# Reshaping a nanobody against an HxlR-type domain

The target is an HTH hxlR-type domain-containing protein from Pseudomonadota, possibly one domain of a longer chain.

Target sequence: MPCAADRLLRKLWGQWKTHVIYVLGEQQACRFGVLRRRIAGISPKVLTTRLRELEADGLVWREQENSIPPKVTYGLTKAGRAVHAVLKDIEQIDL

Starting nanobody: EVQLVESGGGVVQPGGSLRLSCVASRIDYILKYIAWYRQTPGNQRDWLATILSSGNTYYADSVKGRFTVSRDNAKNTVYLQMNSLRPEDTALYYCRDLLTGYWGQGTLVTVSS

Backbone model:
Amino acid sequence: MPCAADRLLRKLWGQWKTHVIYVLGEQQACRFGVLRRRIAGISPKVLTTRLRELEADGLVWREQENSIPPKVTYGLTKAGRAVHAVLKDIEQIDL
Amino acid sequence: EVQLVESGGGVVQPGGSLRLSCVASRIDYILKYIAWYRQTPGNQRDWLATILSSGNTYYADSVKGRFTVSRDNAKNTVYLQMNSLRPEDTALYYCRDLLTGYWGQGTLVTVSS
Repeated sequence: MPCAADRLLRKLWGQWKTHVIYVLGEQQACRFGVLRRRIAGISPKVLTTRLRELEADGLVWREQENSIPPKVTYGLTKAGRAVHAVLKDIEQIDL
Repeated sequence: EVQLVESGGGVVQPGGSLRLSCVASRIDYILKYIAWYRQTPGNQRDWLATILSSGNTYYADSVKGRFTVSRDNAKNTVYLQMNSLRPEDTALYYCRDLLTGYWGQGTLVTVSS
């Protein structure tokens, strides 16, 4: 029977998801282009997919501004901030 | 170069209210995604509330129901209304621009009898 931690880790499964959360935790909110530039090697299609998955899981919020061209901004929800704090703690583990 | 400026801090008795303001130093910089934090000595800054450009808001559990974040787009100003203040709310309060990461210099709120 998977525990709550296992269920959470499954939501983070997938290349680049933890990178996205880390960047948003450090930058607080980012435009799509900024995220792409900060995550070396990620394609726009993959970044879009990861952001949609994170939004669907309630970890990331998304806002589109009524500008020309439209600007889309991403940031962490309350739950996303909690996950970021856990990732920061994991980062400190010396193996 | 854009700076954020908090104002409205002061000394208030328990149960009192204060309204904090957050503005940009430059008139041409539109505040869009703003969060409020507070910090007590020796501790990390604690997130309190976020307001998005749409007006959508998010609150930490510790302040939900007592604090309200709002914006007045005509004045390019974000507010934090703090009600039912307690001594535990004594802290240095910051607004932060979530797009740039810039902090204000903070405004001190002291709640004491």

The site spans the target's strand residues W61, E63, E65, K71, T73 and L76, loop residues Q28, A29, R31 and T77, and helical Q27, K78 and R81. Nanobody positions are numbered sequentially along the chain.

Every structure and binding effect here is a prediction; nothing has been measured. Each mutant is compared with the incumbent, the best design so far.

## Y to D at position 59

What happens when this CDR2 tyrosine becomes aspartate? Computed binding goes up, and the mutant becomes the incumbent. Both residues only graze the target's K78, while the binder's R96 gains a hydrogen bond to target Q28. Negative charge near a lysine may help, but the local contacts explain little.

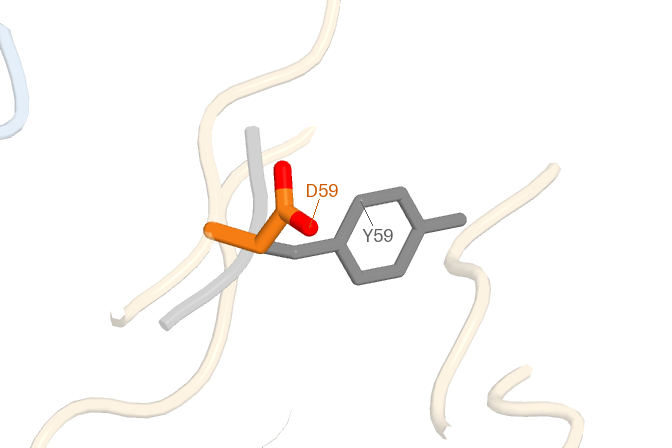
Y to D at position 59, with no target residue near enough to draw; close-ups show old side chains gray, new ones orange and target residues blue. Dashes in these pictures mark polar contacts in a single prediction; the description keeps to bonds found in a majority of the models.

## Y to E at position 58

And if the neighboring tyrosine becomes glutamate? Computed binding rises again, so this swap is kept too. Y58 lay against the target's W61 and T77. E58 rests against T77 and K78, hydrogen-bonds to the K78 backbone and forms a salt bridge with R81. An acid plausibly suits this positively charged patch.

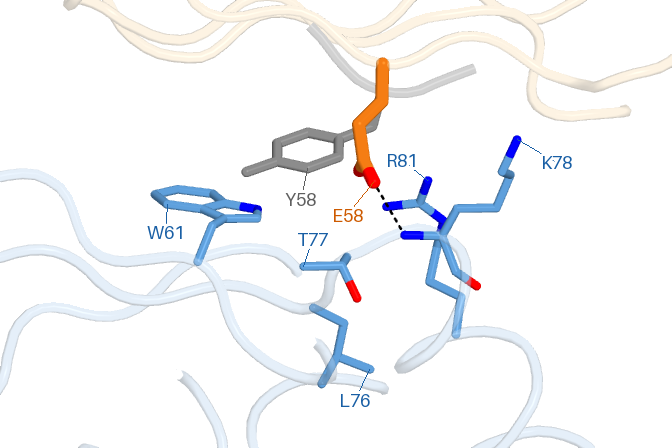
Y to E at position 58, with target W61, T77, K78 and R81.

## N to R at position 56

Does an arginine here in CDR2 matter? Computed binding hardly moves, and the incumbent stays. N56 brushed the target's E63, and R56 reaches W61, E63 and T77 just as faintly. Target R81 loses its salt bridge with binder E58 but gains a hydrogen bond from binder Y37, perhaps an even trade.

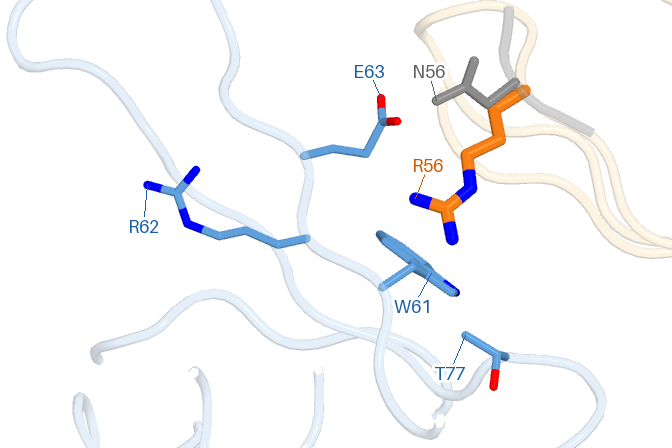
N to R at position 56, with target W61, E63 and T77.

## Y to K at position 33

How does lysine fare in place of this CDR1 tyrosine? Computed binding goes down sharply, and the swap is dropped. Y33 lies across the target's W61, E63 and T73 and hydrogen-bonds to E65. With lysine, the complex cannot be placed reliably. Positive charge near the glutamates apparently cannot replace a broad ring with a polar tip.

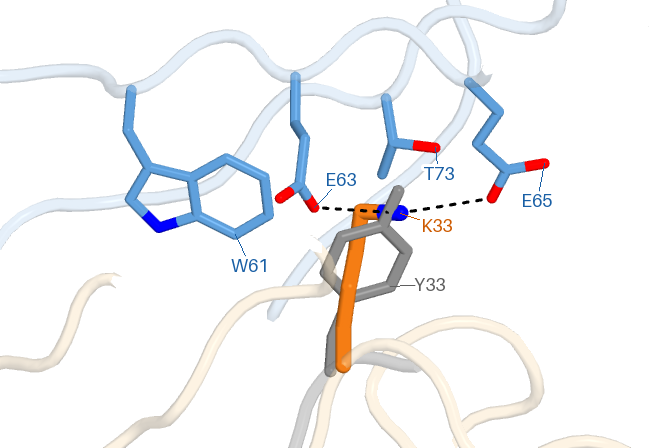
Y to K at position 33, with target W61, E63, E65 and T73.

## L to A at position 52

What does trimming this CDR2 leucine to alanine do? It brings a large fall in computed binding, so leucine stays. L52 nestles against the target's W61 and E63, whereas alanine scarcely reaches E63. Binder K32 also loses its packing with target E65, and binder R96 lets go of target Q28, though Y37 gains a hydrogen bond there. The leucine probably helps seat the wider interface.

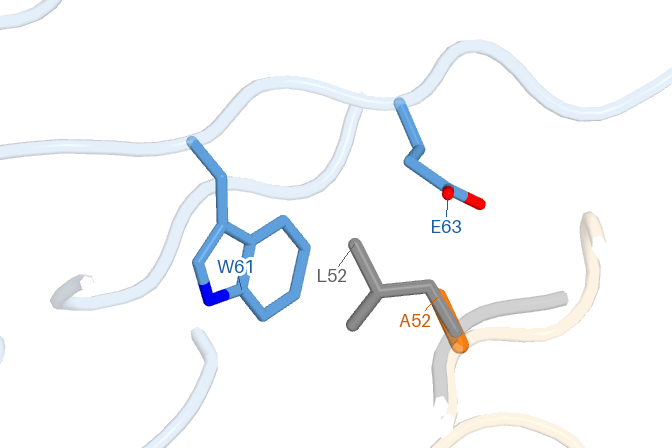
L to A at position 52, with target W61 and E63.

## S to N at position 54, R to T at position 96

What about asparagine in CDR2 together with threonine in CDR3? Computed binding goes down, and neither is kept. N54 preserves serine's backbone and side-chain hydrogen bonds to the target's E63 and adds packing. T96 largely gives up arginine's hold on target Q28. Other contacts shift too, including loss of the salt bridge from binder E58 to target R81. We cannot assign the decline to either swap alone.

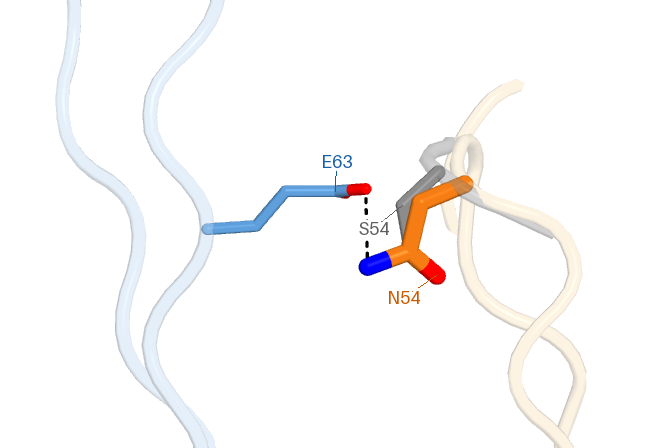
S to N at position 54, with target E63.

## S to G at position 53

What if this CDR2 serine loses its side chain? Computed binding is about level, leaving the incumbent in place. Serine's hydrogen bond to the target's E63 gives way to a faint touch, and binder K32 is no longer close to the like-charged target R31. Either the bond is worth little or the reduced repulsion offsets its loss.

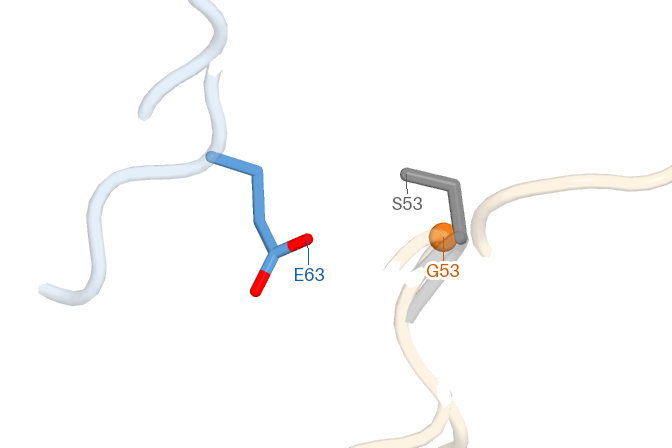
S to G at position 53, with target E63.

## T to H at position 50, S to I at position 53

How do histidine and isoleucine work as a CDR2 pair? Computed binding goes up, and both enter the incumbent. T50 skimmed the target's R81; H50 lightly meets W61 and L76 as well. Position 53 exchanges its hydrogen bond to target E63 for packing against E65. Better surface coverage may outweigh the loss of binder E58's salt bridge to R81, but the swaps share the credit.

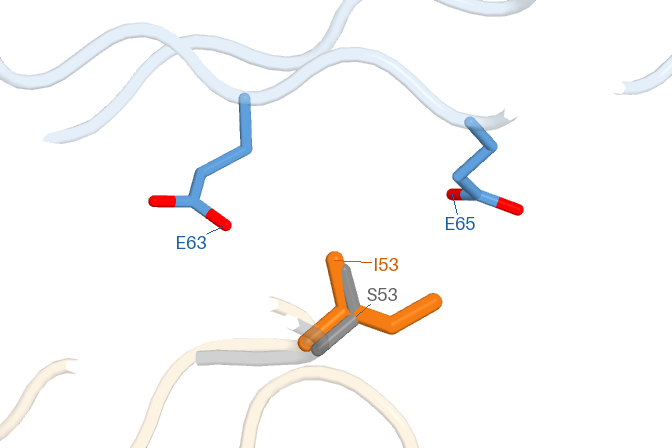
S to I at position 53, with target E63 and E65.

## Y to P at position 33

What does proline do in this part of CDR1? Computed binding plunges, and tyrosine is retained. P33 makes no lasting contact where Y33 engaged the target's W61, E63, T73 and E65. Next door, binder K32 loses its salt bridge to E65. Losing the ring is the likely cost, and proline may also distort the loop.

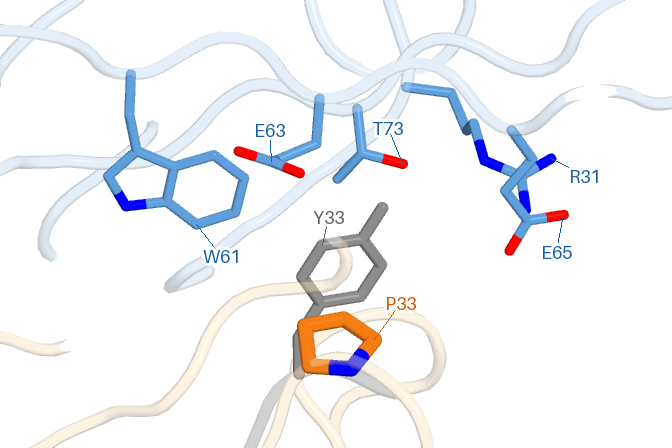
Y to P at position 33, with target W61, E63, E65 and T73.

## I to F at position 53

Does an aromatic ring change things here? Computed binding holds steady, so isoleucine remains. F53 leans on the target's E65 as I53 did and adds a backbone hydrogen bond to E63. The position seems to have room for a ring without rewarding it.

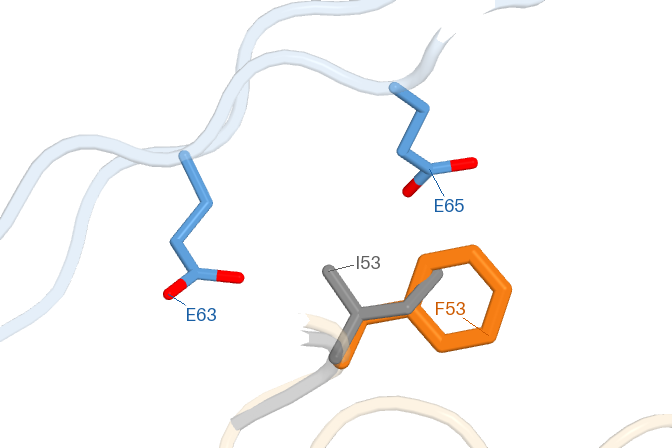
I to F at position 53, with target E63 and E65.

## S to I at position 54

What follows when this serine becomes isoleucine? Down goes computed binding, and the swap is discarded. The backbone hydrogen bond to the target's E63 survives, but packing replaces the side-chain bond. Binder I53 gains a backbone bond to E63, while binder Y33 loses its bond to target E65. A bulky, nonpolar group probably sits poorly beside the carboxylate.

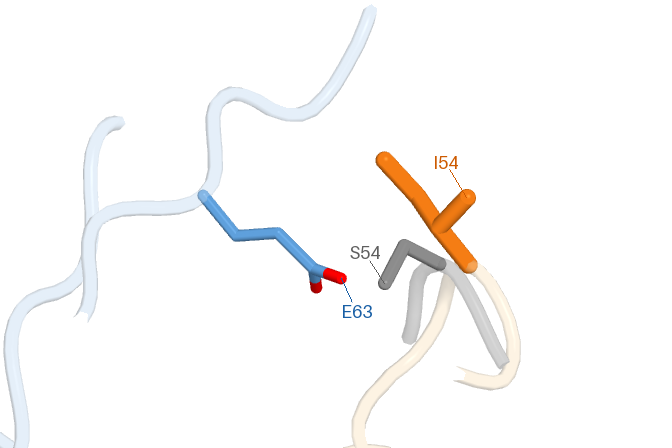
S to I at position 54, with target E63.

## L to F at position 52

What if we enlarge this leucine to phenylalanine? Computed binding drops steeply, and the incumbent stands. F52 meets the same target residues, W61 and E63, but binder S54 loses its backbone hydrogen bond to E63. That alone hardly explains so large a fall. Taken with the alanine mutant, it suggests a space closely matched to leucine.

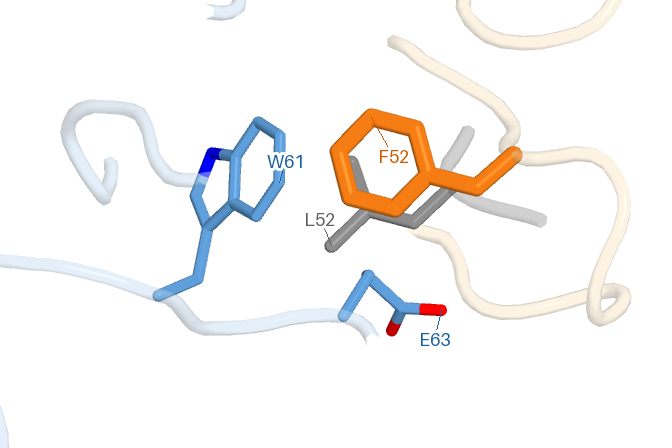
L to F at position 52, with target W61 and E63.

## L to Y at position 98

How does tyrosine compare with leucine in CDR3? Computed binding is essentially unchanged, and leucine is kept. L98 touches the target's Q28 and makes a backbone-to-backbone hydrogen bond with A29. Y98 spreads over Q28, A29 and W61 but lacks that bond, so the changes may cancel.

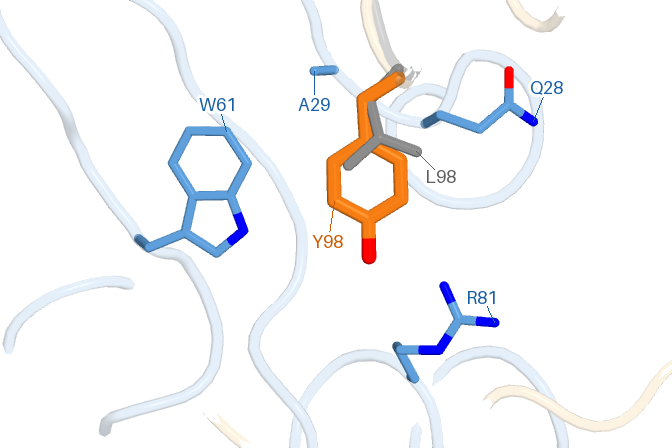
L to Y at position 98, with target Q28, A29 and W61.

## I to L at position 53

Does moving the side chain's branch matter? There is no real shift in computed binding, and the swap is not adopted. Leucine keeps the packing against the target's E65 and adds a backbone hydrogen bond to E63, while binder Y33 loses its bond to E65. Again, position 53 looks tolerant.

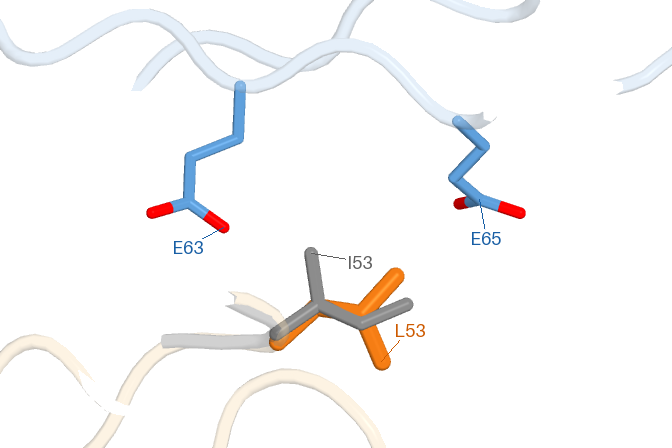
I to L at position 53, with target E63 and E65.

## S to R at position 54

What happens with arginine facing the target's glutamate? Computed binding goes down, so serine stays. R54 keeps the backbone hydrogen bond to target E63 and replaces serine's side-chain bond with packing and a salt bridge. Those contacts look attractive and do not explain the decline. Every mutant with a larger residue here has lost ground, which suggests that small size matters.

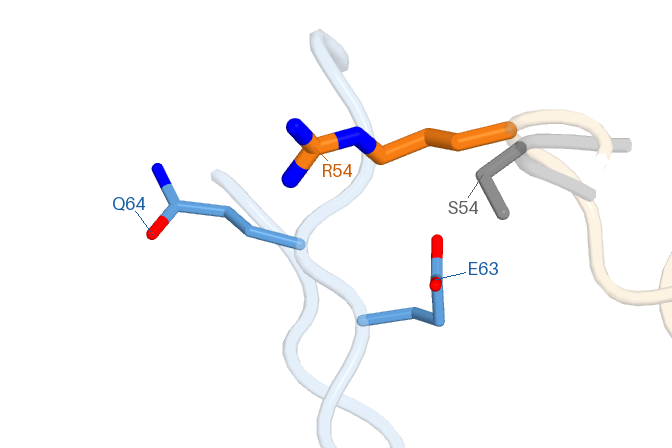
S to R at position 54, with target E63 and Q64.

## R to L at position 96

What if this CDR3 arginine becomes leucine? Computed binding stays much the same, and so does the incumbent. Both side chains lie against the target's Q28, so the positive charge appears dispensable.

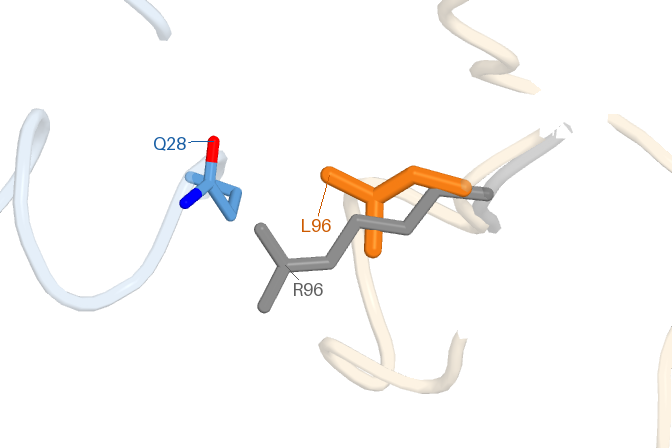
R to L at position 96, with target Q28.

## Y to V at position 33, E to Q at position 58

What comes of valine in CDR1 with glutamine in CDR2? Computed binding falls a long way, and both are set aside. V33 still touches the target's W61 but loses tyrosine's contacts with E63, T73 and E65. Q58 keeps glutamate's packing with target T77 and K78 and its bond to the K78 backbone. Earlier mutants make position 33 the likelier cause, though the missing charge is not tested separately.

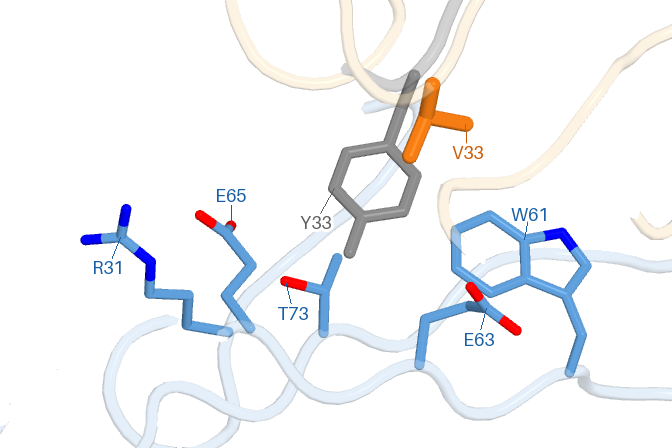
Y to V at position 33, with target W61, E63, E65 and T73.

## H to V at position 50

How does valine do in place of this CDR2 histidine? Computed binding goes down, and histidine is retained. H50 lightly touches the target's W61, L76 and R81, while V50 has no consistent partner. Histidine's reach may therefore count even though its contacts are faint.

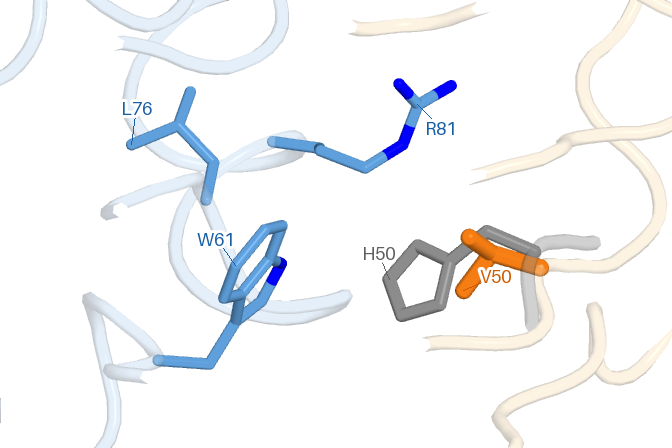
H to V at position 50, with target W61, L76 and R81.

## What this target wants

The best design carries Y to D at position 59, Y to E at position 58, T to H at position 50 and S to I at position 53. Its computed binding is far above the starting design's, and its interface is predicted with confidence.

Final nanobody: EVQLVESGGGVVQPGGSLRLSCVASRIDYILKYIAWYRQTPGNQRDWLAHILISGNTEDADSVKGRFTVSRDNAKNTVYLQMNSLRPEDTALYYCRDLLTGYWGQGTLVTVSS

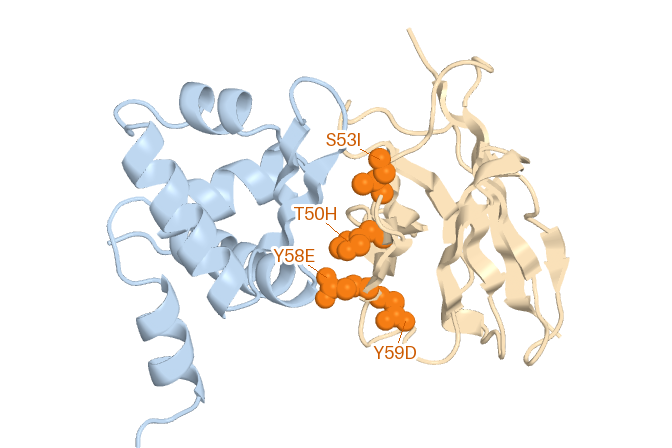
The final complex, with the target pale blue, the binder pale orange and side chains that differ from the start as orange spheres.

Against the target's strands, the predictions favor binder Y33, with its ring across W61, E63 and T73 and its hydroxyl toward E65. They also favor a leucine-sized residue at position 52 and a small hydrogen-bonding serine at 54, facing E63.

Near the target's K78 and R81, they favor acids at binder positions 58 and 59, alongside the D61 salt bridge to K78, and histidine over valine at 50. Binder positions 53, 56, 96 and 98 tolerate some variety.

The predictions argue against removing the ring at 33, shrinking or enlarging 52, and adding bulk at 54, even when that creates a salt bridge.